# Nanobody Changes Against a Stress-Response A/B Barrel Protein

Let's begin with the two sequences. The target is a stress-response A/B barrel domain-containing protein from Bacteroidota, and the sequence may be one domain of it.

Target: MKEEPVRHIVVLKFKDGASKEKVQQITDAFASLERKIPGITSFEHGVNNSQENLNKGFTHVFMVTFENIKARDAYLPHPEHQKFVELLTGSGILEDLFVVDFSLKLKK

The binder is a nanobody, numbered sequentially along the chain shown.

Starting design: QVQLQESGGGLVQPGGSLRLSCAASGSIRGFYLMGWYRQAPGKQREQVATINYNGILKYADSVKGRFTISRDNAKNTVYLQMNSLKPEDTAVYYCNAIYTNYNGVTRMSWGQGTQVTVSS

This is the structural model for those sequences.
Amino acid sequence: MKEEPVRHIVVLKFKDGASKEKVQQITDAFASLERKIPGITSFEHGVNNSQENLNKGFTHVFMVTFENIKARDAYLPHPEHQKFVELLTGSGILEDLFVVDFSLKLKK
Amino acid sequence: QVQLQESGGGLVQPGGSLRLSCAASGSIRGFYLMGWYRQAPGKQREQVATINYNGILKYADSVKGRFTISRDNAKNTVYLQMNSLKPEDTAVYYCNAIYTNYNGVTRMSWGQGTQVTVSS
């Protein structure tokens, strides 16, 4: 029986004046996890372009898709994920983040 | 949003000791990561010490053997014991936490910082 995919959404708020080079370094490091951690079926990201001004200063959105809940649960403690979190918090440019996960309800 | 309040900074002579505290308040179901970071004038902020949800500790090479991070879960407080202080330890020390709130949302907060000055 096939389990539902899980979407893992990470949204970042950077400090004023954050360098574009450091933001790109974070983006590249995050993207590299797809190659290093099993169970990731896609990695997508972008910069907020909503005109409603309801983003509360959060600008960069990352969506990791896992094949199922087991893959997401294994990702969270994975050493490569922990290394990425240390890079993120140690970068000096991050002000805040938020994370939400949900199971994808597939239509037929 | 969770508030982090640092205390314990000050002026100390080389070789001396200080203990920093960071008290967290607000909607906290649990902590994913807590830690201490520092920033000297003209330098980038650097990680000093962290403790994760499994209790795994990590230290910057420059402070290993001299600094100890610890946590009191009952008080939602993290500590940094700094021994054998050197002039190069002079910096503003910031507390950081990645936590899950009562709504199940993971967030991050920084403290305001506490100054540590090591000088003769």

Every effect I report rests on how a structure prediction model rated the interface, so structures and outcomes alike are computed, not measured.

## The site

The target offered two neighbouring surfaces. One was helical, with Gln82, Val85, Glu86 and Thr89 among its residues. The other was a strand running from Glu95 to Val100, with Asp96 as its acidic point. Pro77 sat in a loop beside the helix.

In the starting model, the binder's CDR1 and CDR2 faced mainly the helical side, while CDR3 reached both the helix and the strand. Each round below tested a change on the best design so far. Try guessing the outcome when you hear the change.

## Arg107 to His

In this round, Arg107 to His in CDR3 gave a predicted loss, so the starting design stayed in place. Arg107 had formed a salt bridge with target Asp96 and packed against Phe98. His107 only grazed Leu97 and Phe98. The likely reason is the loss of a firm positive charge opposite an acidic residue.

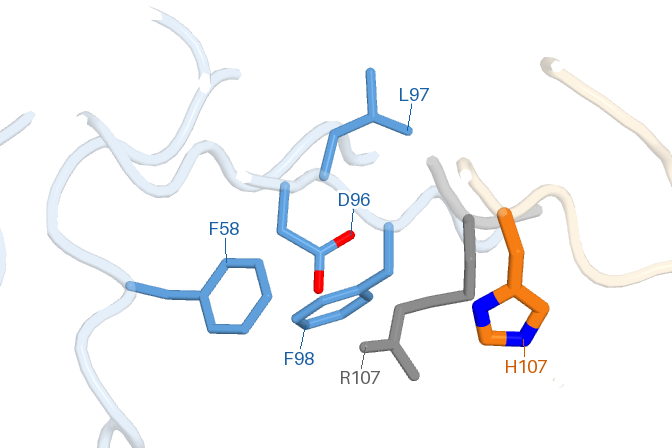
Close-up of Arg107 to His, with the old side chain in gray, the new one in orange, and target residues Phe58, Asp96, Leu97 and Phe98 in blue. Throughout, dashed lines are the polar contacts of just the one model drawn; only those that persist from model to model count as bonds in the text.

## Tyr32 to Glu

Next came Tyr32 to Glu in CDR1, and it brought a predicted gain. The change was carried forward. Tyr32 had hydrogen-bonded to the backbone of target Leu76 and packed on Val85, whereas Glu32 made only slight contact with His81, Gln82 and Val85. On contacts alone this looks like a step down, so they do not explain the gain.

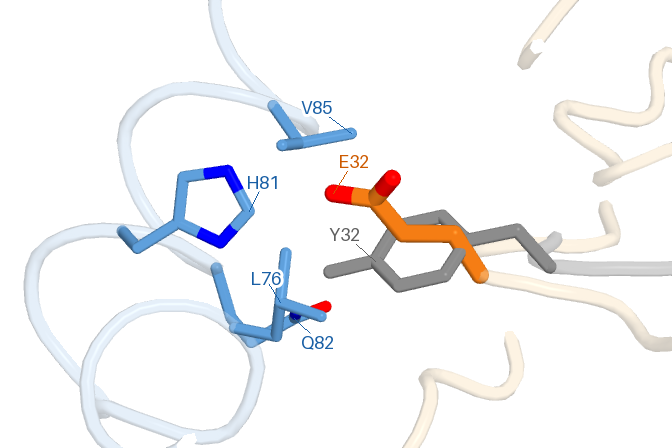
Close-up of Tyr32 to Glu, with target residues Leu76, His81, Gln82 and Val85.

## Met108 to Trp

Met108 to Trp, in CDR3, produced a large predicted loss and was dropped. Met108 had lain against Leu94, Glu95, Asp96 and Leu97 of the target. Trp108 kept those contacts and added Thr89, but elsewhere Leu33 lost its packing on Glu86 and Tyr37 lost its packing on Thr89. Perhaps the bulkier side chain disturbed its neighbours; more contact at one position did not mean a better interface.

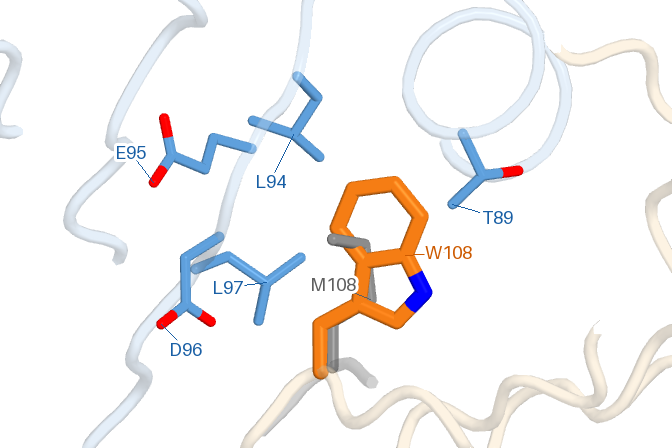
Close-up of Met108 to Trp, with target residues Thr89, Leu94, Glu95, Asp96 and Leu97.

## Lys58 to Asn

For Lys58 to Asn in CDR2, the result was a predicted loss, and Lys58 stayed. The lysine had packed on target Glu86 and formed a salt bridge with it. Asn58 kept only a hydrogen bond to that residue. New hydrogen bonds from Asn52 to Gln82 and from the backbone of Met108 to Asp96 did not make up the difference. A neutral, shorter side chain was probably a poorer partner for an acidic one.

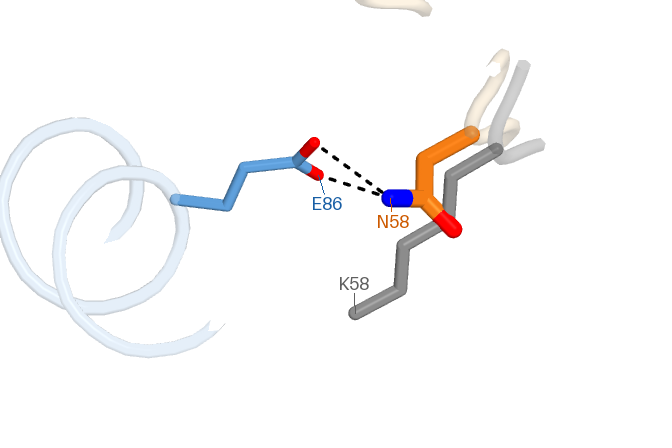
Close-up of Lys58 to Asn, with target residue Glu86.

## Asn96 to Gln

Asn96 to Gln, in CDR3, also gave a predicted loss, leaving the best design so far unchanged. Both side chains merely brushed target Thr89. The differences lay elsewhere: Leu33 no longer packed on Glu86, nor Tyr37 on Thr89. The longer polar side chain may have unsettled these neighbours without earning a contact of its own.

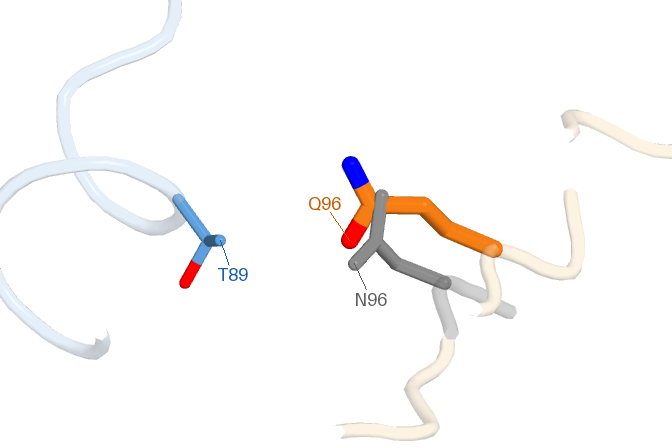
Close-up of Asn96 to Gln, with target residue Thr89.

## Ile98 to Pro

The change at the next CDR3 position was Ile98 to Pro. It caused a large predicted loss and went no further. Ile98 had packed on target Thr89. With Pro98, the model no longer placed the binder with confidence, so there were no trustworthy new contacts from which to read a reason.

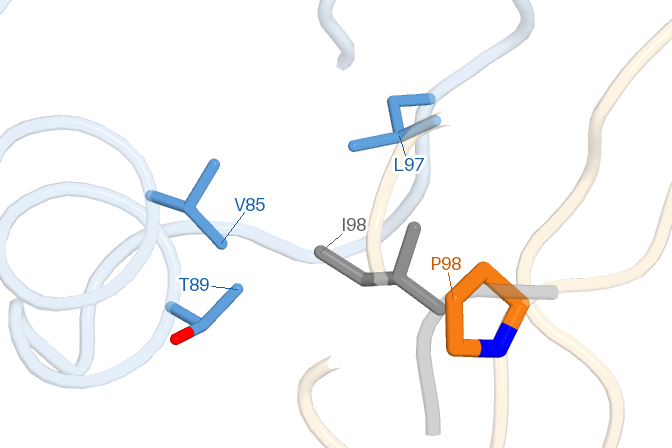
Close-up of Ile98 to Pro, with target residues Val85, Thr89 and Leu97.

## Leu33 to Val

Back in CDR1, Leu33 to Val meant a predicted loss, and the leucine was kept. Leu33 had packed across target Val85, Glu86 and Thr89, while Val33 held no steady contact with the target. Both side chains are greasy, so the shorter reach of valine is the likely problem.

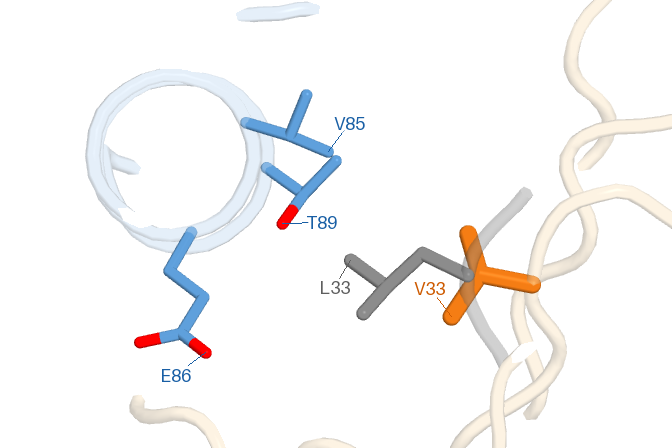
Close-up of Leu33 to Val, with target residues Val85, Glu86 and Thr89.

## Tyr53 to Ile

With Tyr53 to Ile in CDR2, there was a predicted gain, and Ile53 joined the best design so far. Tyr53 had packed on target Pro77. Ile53 held that contact and added Gln82. A compact, greasy side chain seems to have suited this patch better than a large aromatic one with a polar tip.

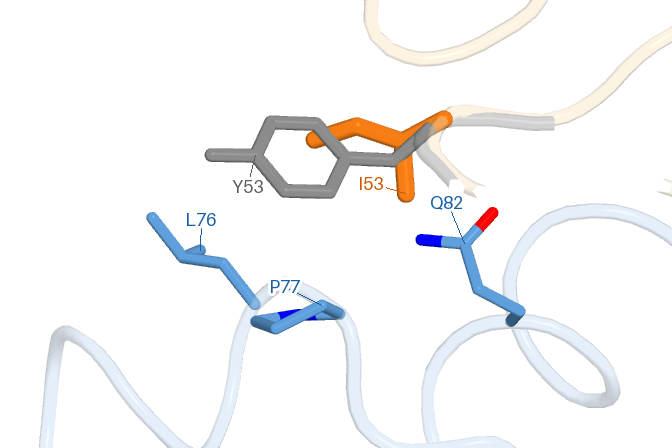
Close-up of Tyr53 to Ile, with target residues Leu76, Pro77 and Gln82.

## Ile98 to Val with Val105 to Pro

Two CDR3 changes were made together here, Ile98 to Val and Val105 to Pro, and the pair gave a predicted loss. Neither was kept. Ile98's packing on target Thr89 thinned to light contact with Val85 and Thr89. Val105 had packed on Val100, but Pro105 only skimmed Val99. Both positions lost packing, and the round cannot say which mattered more.

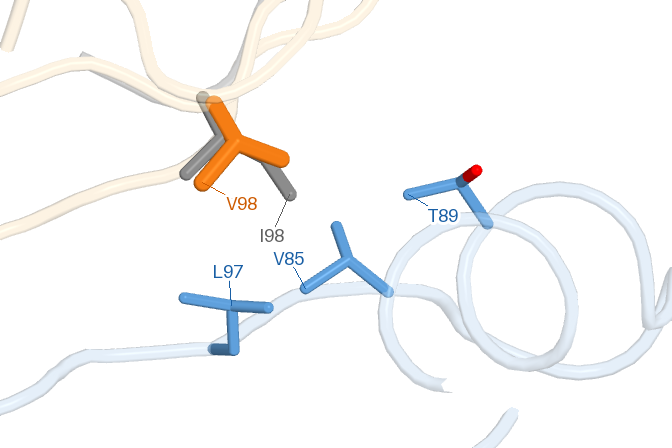
Close-up of Ile98 to Val, with target residues Val85, Thr89 and Leu97.

## Val105 to Ile

Taken alone, Val105 to Ile in CDR3 left the prediction about level, so the valine stayed. Val105 had packed on target Val100; Ile105 touched Val99 and Val100 only lightly. The side chain remained greasy, which may be why so little changed.

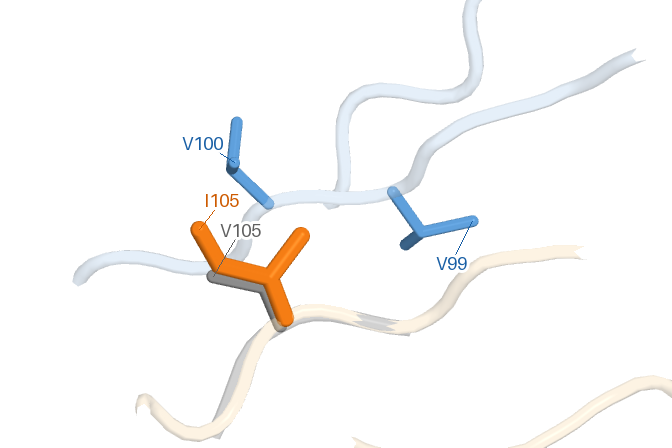
Close-up of Val105 to Ile, with target residues Val99 and Val100.

## Thr106 to Gly

Thr106 to Gly, also in CDR3, made no clear predicted difference and was not carried forward. Thr106 had packed on target Val99 and paired with it, backbone to backbone. Gly106 lost the packing but kept the pairing, which suggests that the threonine side chain contributed little.

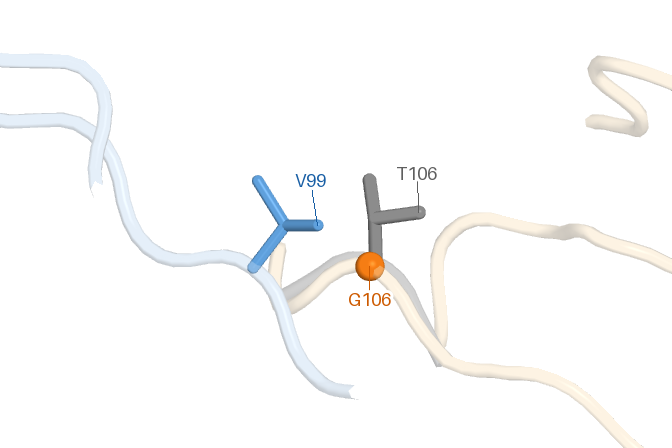
Close-up of Thr106 to Gly, with target residue Val99.

## Asn52 to Gln with Ile53 to Thr

This CDR2 round paired Asn52 to Gln with Ile53 to Thr, and the outcome was a large predicted loss. Both changes were dropped. Gln52 kept its packing on target Gln82 and gained a hydrogen bond to it. Thr53, however, lost Ile53's hold on Pro77 and Gln82, and Leu33 lost its packing on Val85, Glu86 and Thr89. Lost greasy contact is a likely cause, though the two changes cannot be separated.

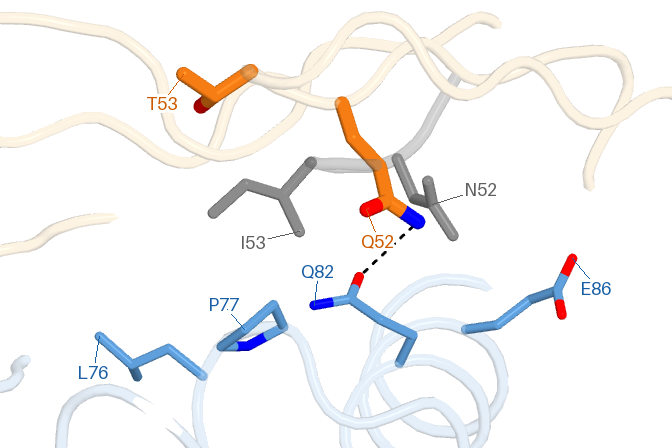
Close-up of Asn52 to Gln with Ile53 to Thr, with target residues Leu76, Pro77, Gln82 and Glu86.

## Val105 to Asn

At CDR3 position 105 again, Val105 to Asn led to a predicted loss, and the valine remained. Its packing on target Val100 gave way to faint contact with Val99, and the salt bridge between Arg107 and Asp96 disappeared. A polar side chain was probably a poor match for these two valines.

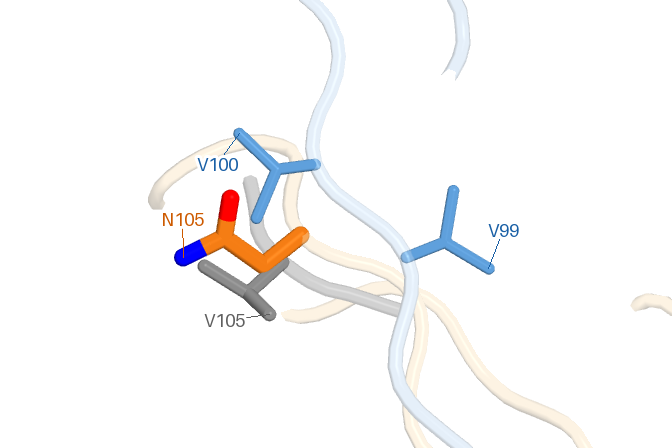
Close-up of Val105 to Asn, with target residues Val99 and Val100.

## Leu33 to Trp with Asn96 to Leu

Leu33 to Trp in CDR1 and Asn96 to Leu in CDR3 came as a pair and gave a predicted gain, so both were carried forward. Trp33 kept Leu33's packing on target Val85, Glu86 and Thr89 and added a hydrogen bond to Thr89. Leu96 now packed on Thr89, where Asn96 had only brushed it. Some contacts were lost, including Ile98's packing on Thr89. Added greasy and aromatic surface may explain the gain, but the credit cannot be divided.

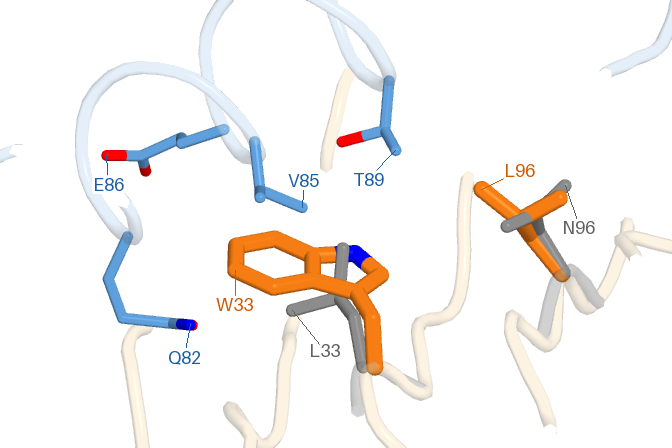
Close-up of Leu33 to Trp with Asn96 to Leu, with target residues Gln82, Val85, Glu86 and Thr89.

## Ile53 to Ser with Lys58 to Arg

Another CDR2 pair, Ile53 to Ser and Lys58 to Arg, resulted in a predicted loss, and the best design so far stood. Ile53 had packed on target Leu76, Pro77 and Gln82; Ser53 offered only a hydrogen bond to Gln82. Arg58 preserved both the packing and the salt bridge with Glu86. The contacts therefore point towards Ser53, small and polar, without proving it was the cause.

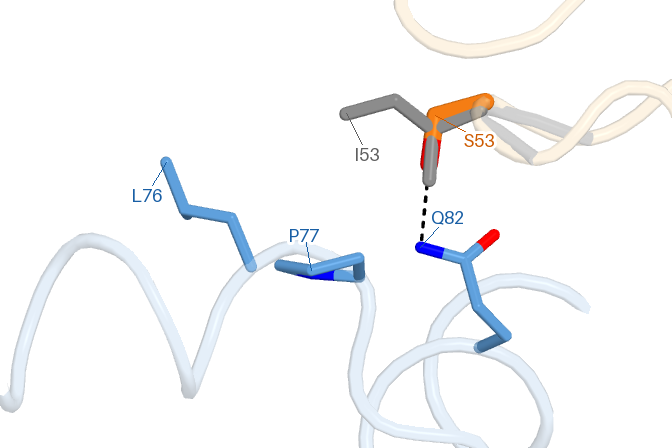
Close-up of Ile53 to Ser, with target residues Leu76, Pro77 and Gln82.

## Ile98 to Met

Ile98 to Met, in CDR3, gave a predicted loss and was set aside. Ile98 was by now only lightly touching target Val85, Thr89 and Leu97. Met98 packed on Val85 and Leu97, yet Asn52 lost its packing on Gln82 and Ile53 its packing on Leu76. The longer side chain may have gained its contacts at its neighbours' expense.

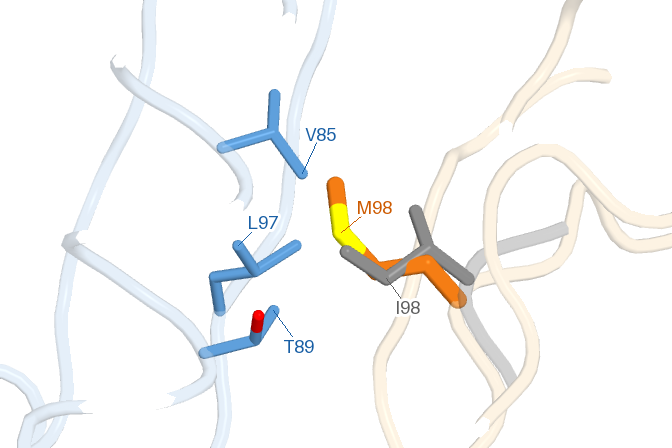
Close-up of Ile98 to Met, with target residues Val85, Thr89 and Leu97.

## The final design

The overall best design carried Glu32, Trp33, Ile53 and Leu96, and its predicted improvement over the start was large.

Final design: QVQLQESGGGLVQPGGSLRLSCAASGSIRGFEWMGWYRQAPGKQREQVATININGILKYADSVKGRFTISRDNAKNTVYLQMNSLKPEDTAVYYCLAIYTNYNGVTRMSWGQGTQVTVSS

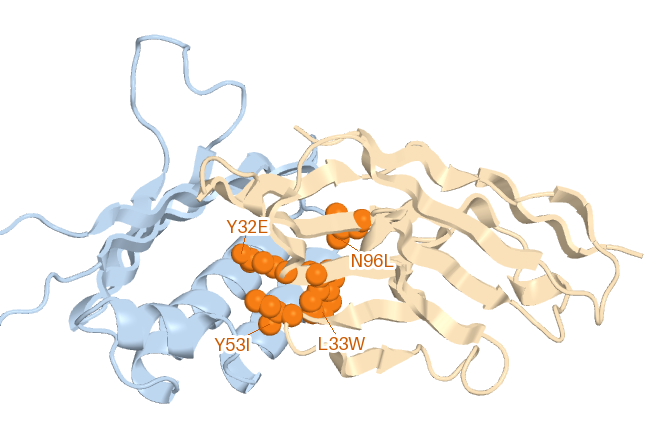
The whole final complex, with the target in pale blue, the binder in pale orange, and the side chains that differ from the start as orange spheres.

## What this target wants from a binder

On the helical side, the predictions favor a large, greasy or aromatic residue at position 33 to cover Val85, Glu86 and Thr89. Valine was too little there. Tryptophan arrived alongside Leu96, so the two share the credit. Position 53 favors a compact, greasy side chain against Pro77 and Gln82; the threonine and serine versions both fell back, though each had a companion change. Position 58 favors a positive charge facing Glu86.

On the strand side, position 107 favors arginine opposite Asp96. Position 105 wants a greasy side chain near Val99 and Val100, with valine and isoleucine about equal. At 106, the backbone pairing with Val99 survived even with glycine, so the side chain looks dispensable. Methionine at 108 was favored over tryptophan.

Position 98 favors isoleucine: proline and methionine both lost ground, as did valine when paired with a change at 105. Glu32 helped for reasons the contacts do not show, so treat it as an observation, not a rule.

What should you avoid? The predictions speak against removing the charges that face Glu86 and Asp96, putting polar side chains against the greasy patches, and adding bulk simply to gain contact. Whether any of these designs truly binds remains to be tested.